# Nanobody substitutions against endoribonuclease YoeB

Target, bacterial endoribonuclease YoeB: MSKKRSKKLSKSPESPSNESLEQLDRSSVFEPDFREDLRFWIESDRKVALRIMDLVEAVMRDPFDGIGKPEPLKYLAANTWSRRITDEHRLVYEVYRDRVKFLQARFHYSR

Starting nanobody, numbered sequentially along the chain: EVQLVESGGGLVQPGGSLTLSCAASGSTSIIDALAWYRQAPGKKRELVAGILRYGYASYMDSVKGRFTISRDNAKNSVYLQMNSLRAEDTAVYYCAAFNLRVSPEYQYWGQGTLVTVSS

In silico complex, binder last:
């Protein structure tokens, strides 16, 4: 039985954070899970829903820098990033040359 | 706190299929993402497929269309269906679980299961 504790999100100093601040005209794509999460927050906590939209706007300005401590999720998939919504929840998105796909805005807990 | 047990590895011919399973136990409510990694002899461990708690799945390019990651939340299990296997898929496959809400993040690893694709 092995357990590992990671000290950092990144395993490598070559974090995929793009050092180029490209001003690309990207579209935003809201995946079904993200839309469901946003609806949940609108119904349960309006301030969180508003913060999510602030984060979305920040991502569209610069997917790799800005509010919410953007971090690459190197352990899941290439070009996948997160930003902090709250202590417990993250905005997860995937960056392409022509679009940003917003994947989710809530970590669901199993019962 | 979290234990991961892989199963399903073995010897298979090129073009064959295999299903890997990974059962999670313990404090499974802290798991935000599950993934399969693999490590071939002399190579670095690489991400094969990952799946978020909510079901979003992603794949490395070389396995897209051949491998499918899935999960059963009721059983706290993740699966990797591997079809059209090639010699290059030979590796020890590891299940990994991540709590992405803490810094530094906690990560948990299984012991690995060997997949050998050989004629």
């Amino acid at each position: 039985m092995s357990k590992k504790r990671s000290k950092k999100l990144s395993k490598s100093p070559e974090s995929p954070s793009n050092e180029s601040l490209e001003q690309l005209d990207r579209s935003s794509v809201f995946e079904p899970d993200f839309r469901e999460d946003l609806r949940f927050w609108i119904e349960s906590d309006r301030k969180v829903a508003l913060r999510i939209m602030d984060l979305v706007e920040a991502v569209m300005r610069d997917p790799f820098d800005g509010i919410g401590k953007p971090e690459p999720l190197k352990y899941l998939a290439a070009n996948t990033w997160s930003r902090r919504i709250t202590d417990e929840h993250r905005l997860v998105y995937e960056v392409y040359r022509d679009r940003v796909k917003f994947l989710q805005a809530r970590f669901h807990y199993s019962r | 706190e979290v234990q991961l047990v892989e199963s399903g590895g073995g010897l298979v011919q090129p073009g064959g299929s295999l299903t890997l399973s990974c059962a999670a136990s313990g404090s499974t409510s802290i798991i935000d993402a599950l993934a399969w990694y693999r490590q071939a002899p002399g190579k670095k461990r690489e991400l094969v497929a990952g799946i978020l708690r909510y079901g979003y799945a992603s794949y490395m390019d070389s396995v897209k269309g051949r491998f499918t990651i899935s999960r059963d939340n009721a059983k706290n299990s993740v699966y990797l269906q591997m079809n059209s296997l090639r010699a290059e898929d030979t590796a020890v496959y590891y299940c990994a679980a991540f709590n992405l809400r803490v810094s530094p993040e906690y990560q948990y690893w299984g012991q690995g299961t060997l997949v050998t694709v050989s004629s």

All structures and outcomes described here are computational predictions, and none was measured in an experiment.

## 1. p.Pro104Lys

The substitution p.Pro104Lys, in CDR3 of the binder, was predicted to be neutral, and the starting design remained the running best. Proline had rested against Ser6 and Lys7 near the target's N-terminus, whereas lysine lay against the target's loop residue Tyr75. One set of contacts appeared to have been exchanged for another of similar value.

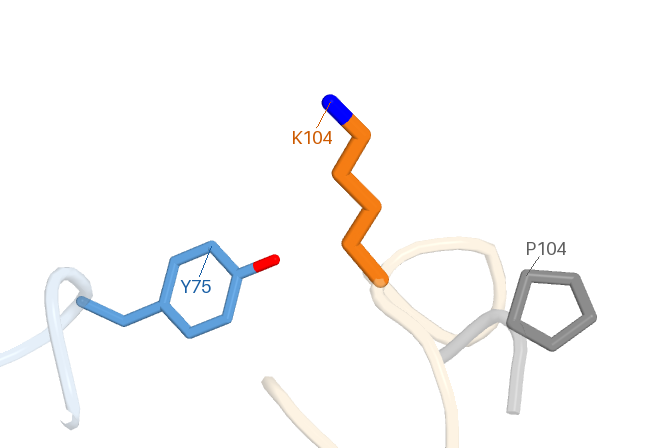
Close-up of p.Pro104Lys near target Tyr75, with the old binder laid onto the new pose, the old side chain in gray, the new one in orange and the target in blue. These views use one predicted model apiece and draw its polar contacts as dashes; the text counts only contacts that most of the models share.

## 2. p.Leu100Trp

With p.Leu100Trp in CDR3, the modelled interface neither improved nor deteriorated, so leucine was kept. It had touched target Leu73 and Phe107. In a shifted pose, tryptophan instead met target Lys74 and Tyr75 and formed a hydrogen bond to Glu71, while binder Arg101 lost its hydrogen bond to target Tyr109. A larger hydrophobic residue seemed to be tolerated, with gains offsetting losses.

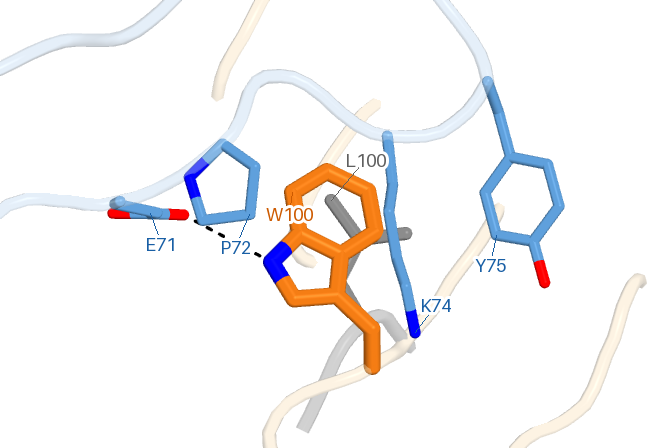
The p.Leu100Trp site with target Glu71, Pro72, Lys74 and Tyr75, the old binder superimposed on the new pose.

## 3. p.Tyr54Leu

In CDR2, p.Tyr54Leu was predicted to be neutral and was not carried forward. Leucine preserved the tyrosine's contacts with target Asp33 and His108 and also reached Arg111. The aromatic ring and hydroxyl therefore seemed to offer little in this design that an aliphatic side chain could not replace.

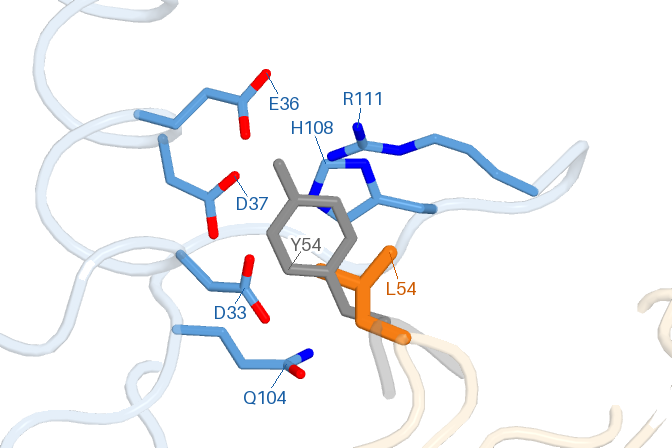
The p.Tyr54Leu site among target Asp33, Glu36, Asp37, Gln104, His108 and Arg111.

## 4. p.Gln107Leu

The modelled interface improved with p.Gln107Leu in CDR3, and this design became the running best. Glutamine had contacted target Lys4 and Tyr75, with a main-chain hydrogen bond to the backbone of Lys4. Leucine had no persistent partner, but the pose shifted, bringing binder Ser58 against target Ala77 and binder Pro104 against target Glu71 and Leu73. The benefit may have come from this repositioning, since the leucine itself offered no contact to explain it.

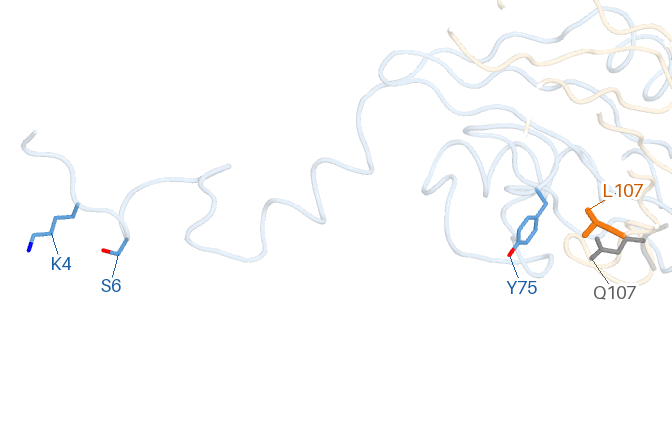
The p.Gln107Leu site with target Lys4, Ser6 and Tyr75.

## 5. p.Ala33Leu

The CDR1 substitution p.Ala33Leu was predicted to be strongly deleterious and was discarded. Alanine had sat against target Leu76. With leucine, the binder could not be placed reliably on the target, so no new contacts could be assigned. One plausible reading was that the space beside Leu76 accommodated a methyl group but not a bulky, branched side chain.

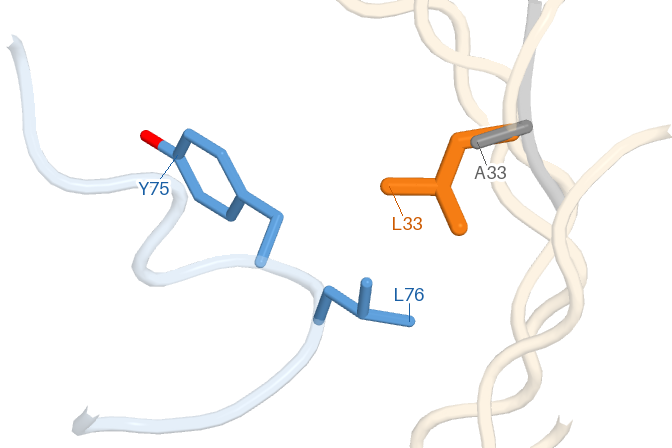
The p.Ala33Leu site beside target Tyr75 and Leu76.

## 6. p.Pro104Arg

Introducing p.Pro104Arg into CDR3 made the modelled interface deteriorate, and proline stayed. In the running best it lay against target Glu71 and Leu73, whereas arginine found no lasting contact. Binder Phe98 also came away from target Leu76. Lysine had been tolerated here in the starting pose, so the loss of these newer contacts was a likelier cause than positive charge alone.

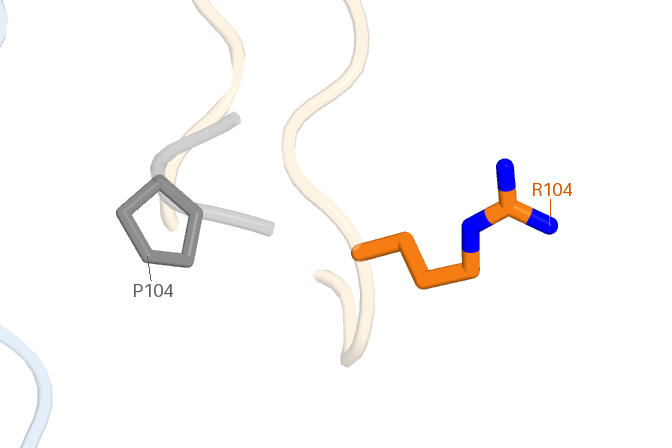
The p.Pro104Arg site, with the old binder laid onto the new pose and no target residue near enough to be drawn.

## 7. p.Tyr54Arg

With p.Tyr54Arg in CDR2, the modelled interface improved greatly, giving a new running best that also retained binder Leu107. Tyrosine had touched target Asp33, Gln104 and His108 and formed a hydrogen bond to Asp37. Arginine made salt bridges with the target's helical residues Asp33, Glu36 and Asp37, and donated a hydrogen bond to the Asp33 backbone.

A guanidinium group can engage neighbouring carboxylates simultaneously, which probably explained why arginine helped where uncharged leucine had made no difference. That attraction apparently outweighed the proximity of the positively charged target Arg106.

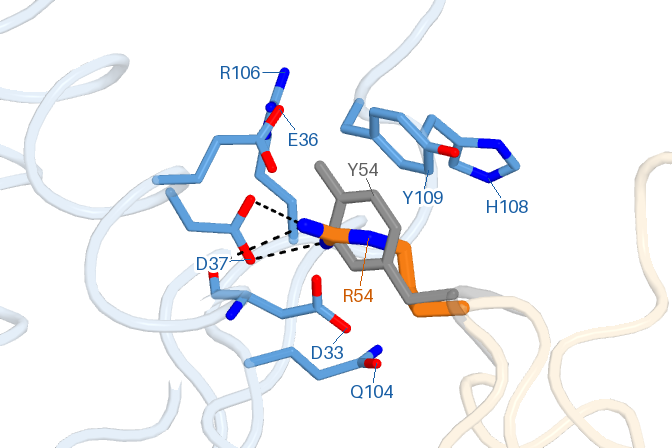
The p.Tyr54Arg site surrounded by target Asp33, Glu36, Asp37, Gln104, Arg106, His108 and Tyr109.

## 8. p.Arg101Lys

The CDR3 substitution p.Arg101Lys was predicted to be deleterious and was not kept. Lysine retained contact with target Glu88 and Phe107, and its backbone still bonded to Arg90, but the arginine's contact and hydrogen bond with His108 disappeared. Further along the loop, binder Pro104 left target Glu71 and Leu73, and binder Glu105 left target Tyr75. The cost may have reflected this wider loosening as much as the local loss.

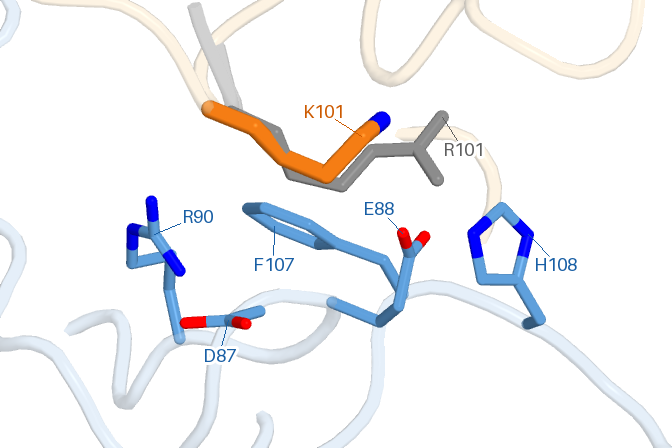
The p.Arg101Lys site with target Asp87, Glu88, Arg90, Phe107 and His108.

## 9. p.Arg101His

The modelled interface deteriorated with p.Arg101His, leaving the running best unchanged. Of the arginine's target partners, histidine kept only Glu88, giving up Phe107, His108 and the backbone hydrogen bond to Arg90. Binder Tyr37 also lost its hydrogen bond to the target Tyr75 backbone. The shorter, largely uncharged side chain probably could not span the same stretch of the target.

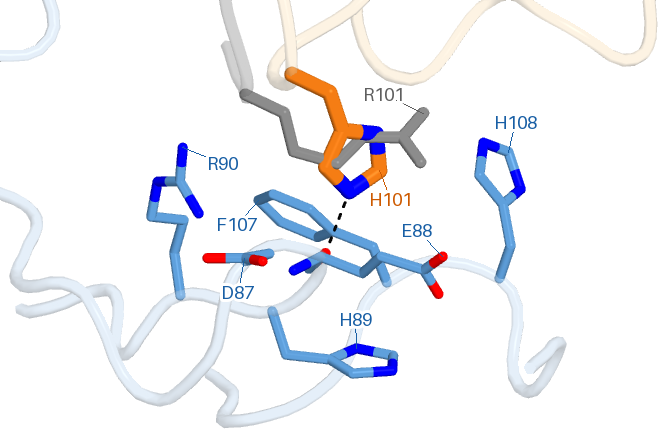
The p.Arg101His site with target Asp87, Glu88, His89, Arg90, Phe107 and His108.

## 10. p.Phe98Tyr

Near the start of CDR3, p.Phe98Tyr was predicted to be deleterious and was set aside. Phenylalanine had contacted both Tyr75 and Leu76 of the target, while tyrosine touched only Tyr75. Binder Pro104 also separated from target Glu71 and Leu73. The added hydroxyl may have been difficult to accommodate against this largely nonpolar part of the target loop.

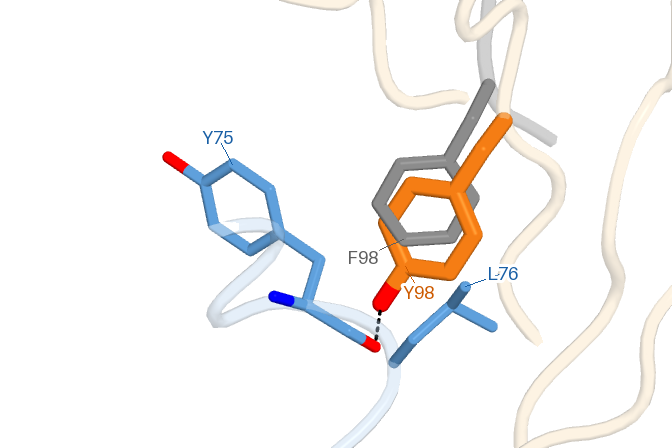
The p.Phe98Tyr site next to target Tyr75 and Leu76.

## 11. p.Phe98Glu

The design carrying p.Phe98Glu showed a deterioration of the modelled interface, so phenylalanine was retained. Glutamate stayed against target Tyr75 but lost Leu76, and binder Pro104 and Glu105 lost contacts too. Binder Leu52 gained a contact with target Leu76 without making up the difference. A carboxylate is costly to remove from water and was probably a poor match for this hydrophobic surface.

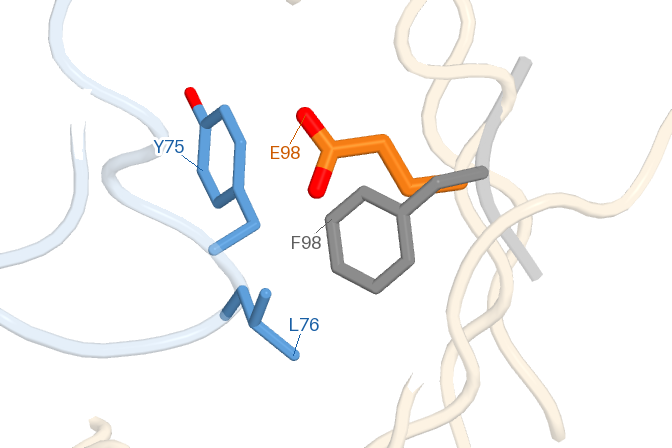
The p.Phe98Glu site next to target Tyr75 and Leu76.

## 12. p.Leu100Ser

A deleterious effect was predicted for p.Leu100Ser in CDR3, and the running best stood. Serine gave up the leucine's contacts with target Leu73 and Phe107, making only a backbone hydrogen bond to Arg90. Binder Ala33 moved from target Leu76 to Tyr75, and binder Tyr37 switched its hydrogen bond from the backbone of target Tyr75 to that of Lys74. Together with the tolerated tryptophan, this suggested that position 100 needed hydrophobic bulk more than an exact shape.

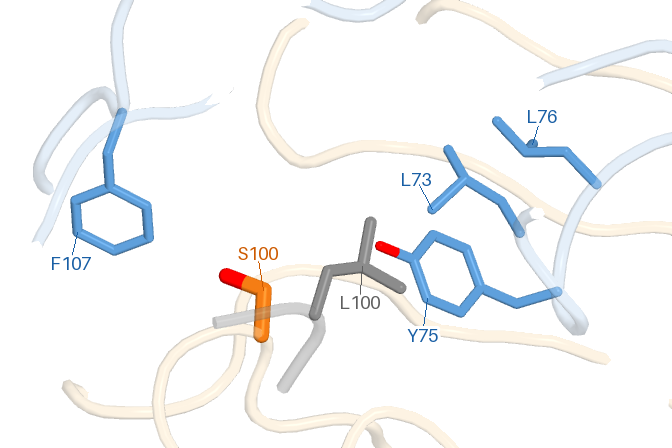
The p.Leu100Ser site with target Leu73, Tyr75, Leu76 and Phe107.

## 13. p.Tyr106Pro

The CDR3 substitution p.Tyr106Pro was predicted to be beneficial and joined Arg54 and Leu107 in the running best. Tyrosine had lacked a stable target contact in the preceding pose, whereas proline settled against target Tyr75. The binder's framework residue Leu47 also gained contact with Tyr75, although binder Pro104 lost target Leu73. Proline offers a compact nonpolar ring and restricts the backbone, and either property could have helped CDR3 fit around the target tyrosine.

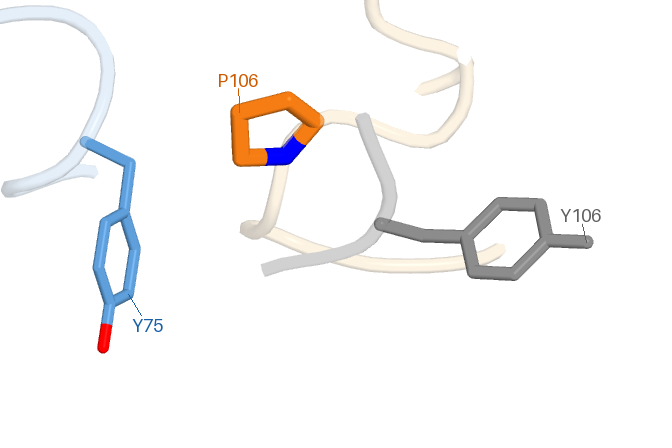
The p.Tyr106Pro site beside target Tyr75.

## 14. p.Leu107Gln

Restoring the starting residue with p.Leu107Gln was predicted to be neutral, and leucine stayed in the running best. Neither residue made a persistent contact with the target, so glutamine did not recover its original interaction with target Lys4. The earlier advantage of leucine thus seemed to depend on the surrounding sequence, and was no longer evident with binder Arg54 and Pro106 present.

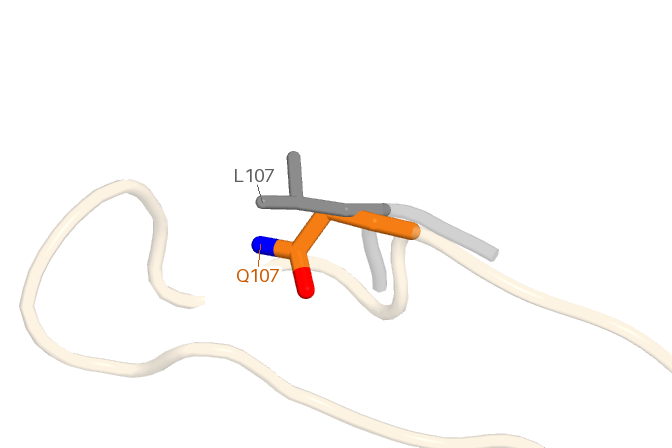
The p.Leu107Gln site, with no target residue close enough to be shown.

## 15. p.Phe98Val

The modelled interface deteriorated sharply with p.Phe98Val, which was discarded. Valine touched target Tyr75 but not Leu76. Binder Ala33 likewise moved off Leu76, and binder Tyr37 lost its hydrogen bond to the target Tyr75 backbone. A short side chain branched at the beta carbon probably could not fill the space left by the ring, disturbing how the neighbouring residues held this loop.

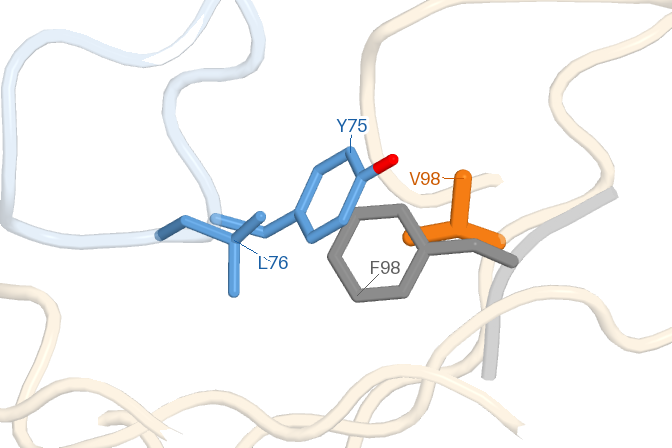
The p.Phe98Val site with target Tyr75 and Leu76.

## 16. p.Phe98Ile

At the same position, p.Phe98Ile was predicted to be strongly deleterious and was not adopted. Isoleucine kept target Leu76 but lost Tyr75, and a new hydrogen bond from binder Glu105 to Tyr75 did not compensate. Hydrophobicity alone appeared insufficient. Isoleucine shares beta branching with valine, which suggested that bulk close to the backbone suited this site particularly poorly.

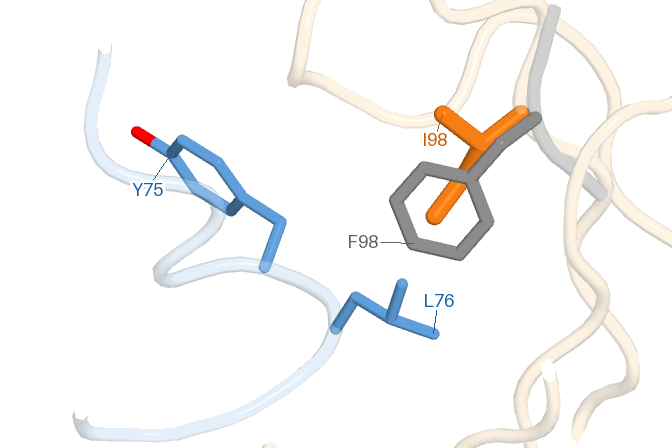
The p.Phe98Ile site with target Tyr75 and Leu76.

## 17. p.Phe98Leu

With p.Phe98Leu, the modelled interface deteriorated, though less than with valine or isoleucine, and the running best was unchanged. Leucine held target Tyr75 but lost Leu76, which binder Leu52 now touched. Branching further from the backbone may have made it a closer mimic of phenylalanine. Even so, only phenylalanine among the residues tried here bridged Tyr75 and Leu76.

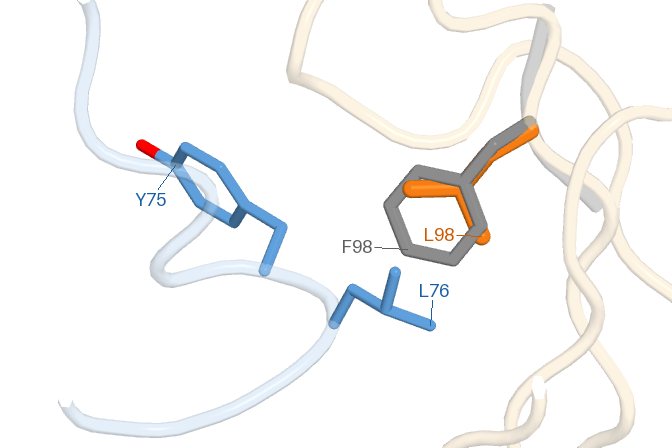
The p.Phe98Leu site with target Tyr75 and Leu76.

## 18. p.Tyr56Ile

A strongly deleterious effect was predicted for p.Tyr56Ile in CDR2, so tyrosine remained. It had lain against Glu94 and Leu103 on the target's strands and formed hydrogen bonds to Glu94 and Lys101. Isoleucine kept only the nonpolar contact with Leu103. The site appeared to reward the reach of the ring together with a hydroxyl able to both donate and accept hydrogen bonds.

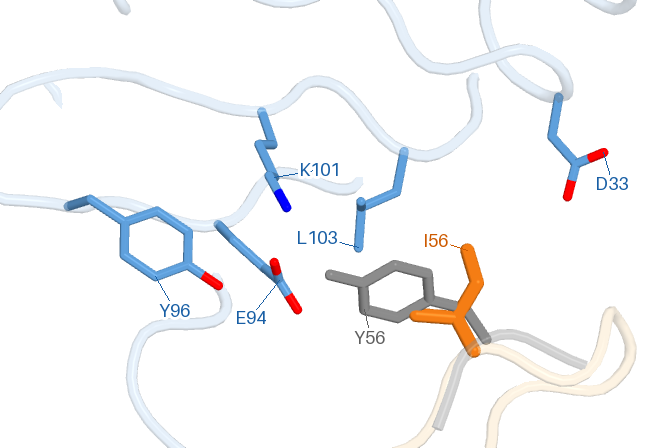
The p.Tyr56Ile site among target Asp33, Glu94, Tyr96, Lys101 and Leu103.

## 19. p.Arg101Lys

In the binder now containing Pro106, p.Arg101Lys was predicted to be neutral, and arginine was kept. Lysine preserved the contacts with target Glu88 and Phe107 and the backbone hydrogen bond to Arg90, but lost the His108 interactions and a salt bridge to Glu88. Unlike in design 8, no contacts were lost elsewhere. The rest of CDR3 may have been better supported here, making the local losses tolerable.

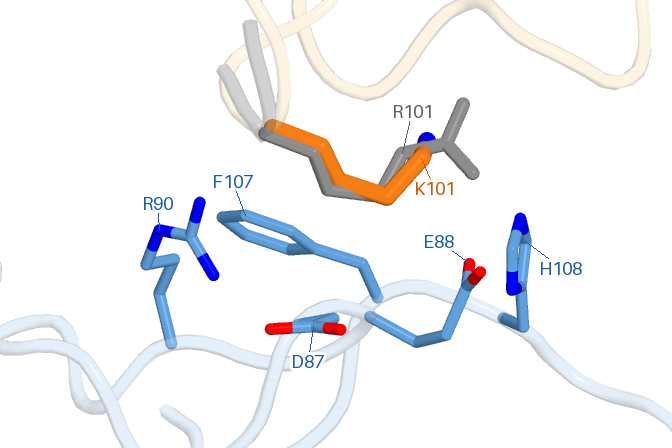
The p.Arg101Lys site shown with target Asp87, Glu88, Arg90, Phe107 and His108.

## The best design and what YoeB wants from a binder

Best design overall: EVQLVESGGGLVQPGGSLTLSCAASGSTSIIDALAWYRQAPGKKRELVAGILRRGYASYMDSVKGRFTISRDNAKNSVYLQMNSLRAEDTAVYYCAAFNLRVSPEPLYWGQGTLVTVSS

This design combined p.Tyr54Arg, p.Tyr106Pro and p.Gln107Leu. Its modelled interface was greatly improved over that of the starting nanobody and was predicted with confidence.

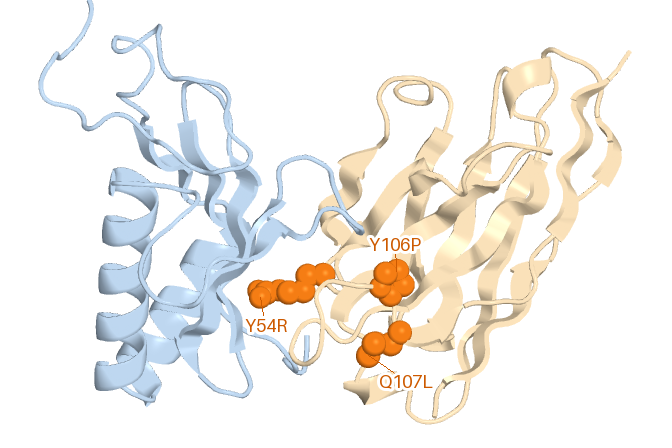
The whole final complex, with the target in pale blue, the binder in pale orange and the side chains that differ from the start as orange spheres.

In CDR2, the predictions favored arginine at binder position 54, facing the acidic patch of target Asp33, Glu36 and Asp37. This gave the largest single improvement. They also favored tyrosine at position 56, lying against target Leu103 while hydrogen bonding to Glu94 and Lys101.

Around target Tyr75 and Leu76, the predictions favored a closely fitted, mostly nonpolar binder surface: a small alanine at 33, phenylalanine at 98 and proline at 106. The framework residues Tyr37 and Leu47 also held this loop but were not varied. Binder position 100 suited a sizeable hydrophobic residue, with leucine meeting target Leu73 and Phe107. Position 101 suited a long, positive side chain near target Glu88, Phe107 and His108, where lysine matched arginine in only one of two backgrounds. Binder Leu107 made no lasting contact, and its benefit depended on context.

The predictions argued against leucine's bulk at binder position 33, a purely aliphatic residue at 56, a small polar one at 100, histidine at 101 and arginine at 104. They disfavored every replacement tried for binder Phe98, above all the beta-branched valine and isoleucine.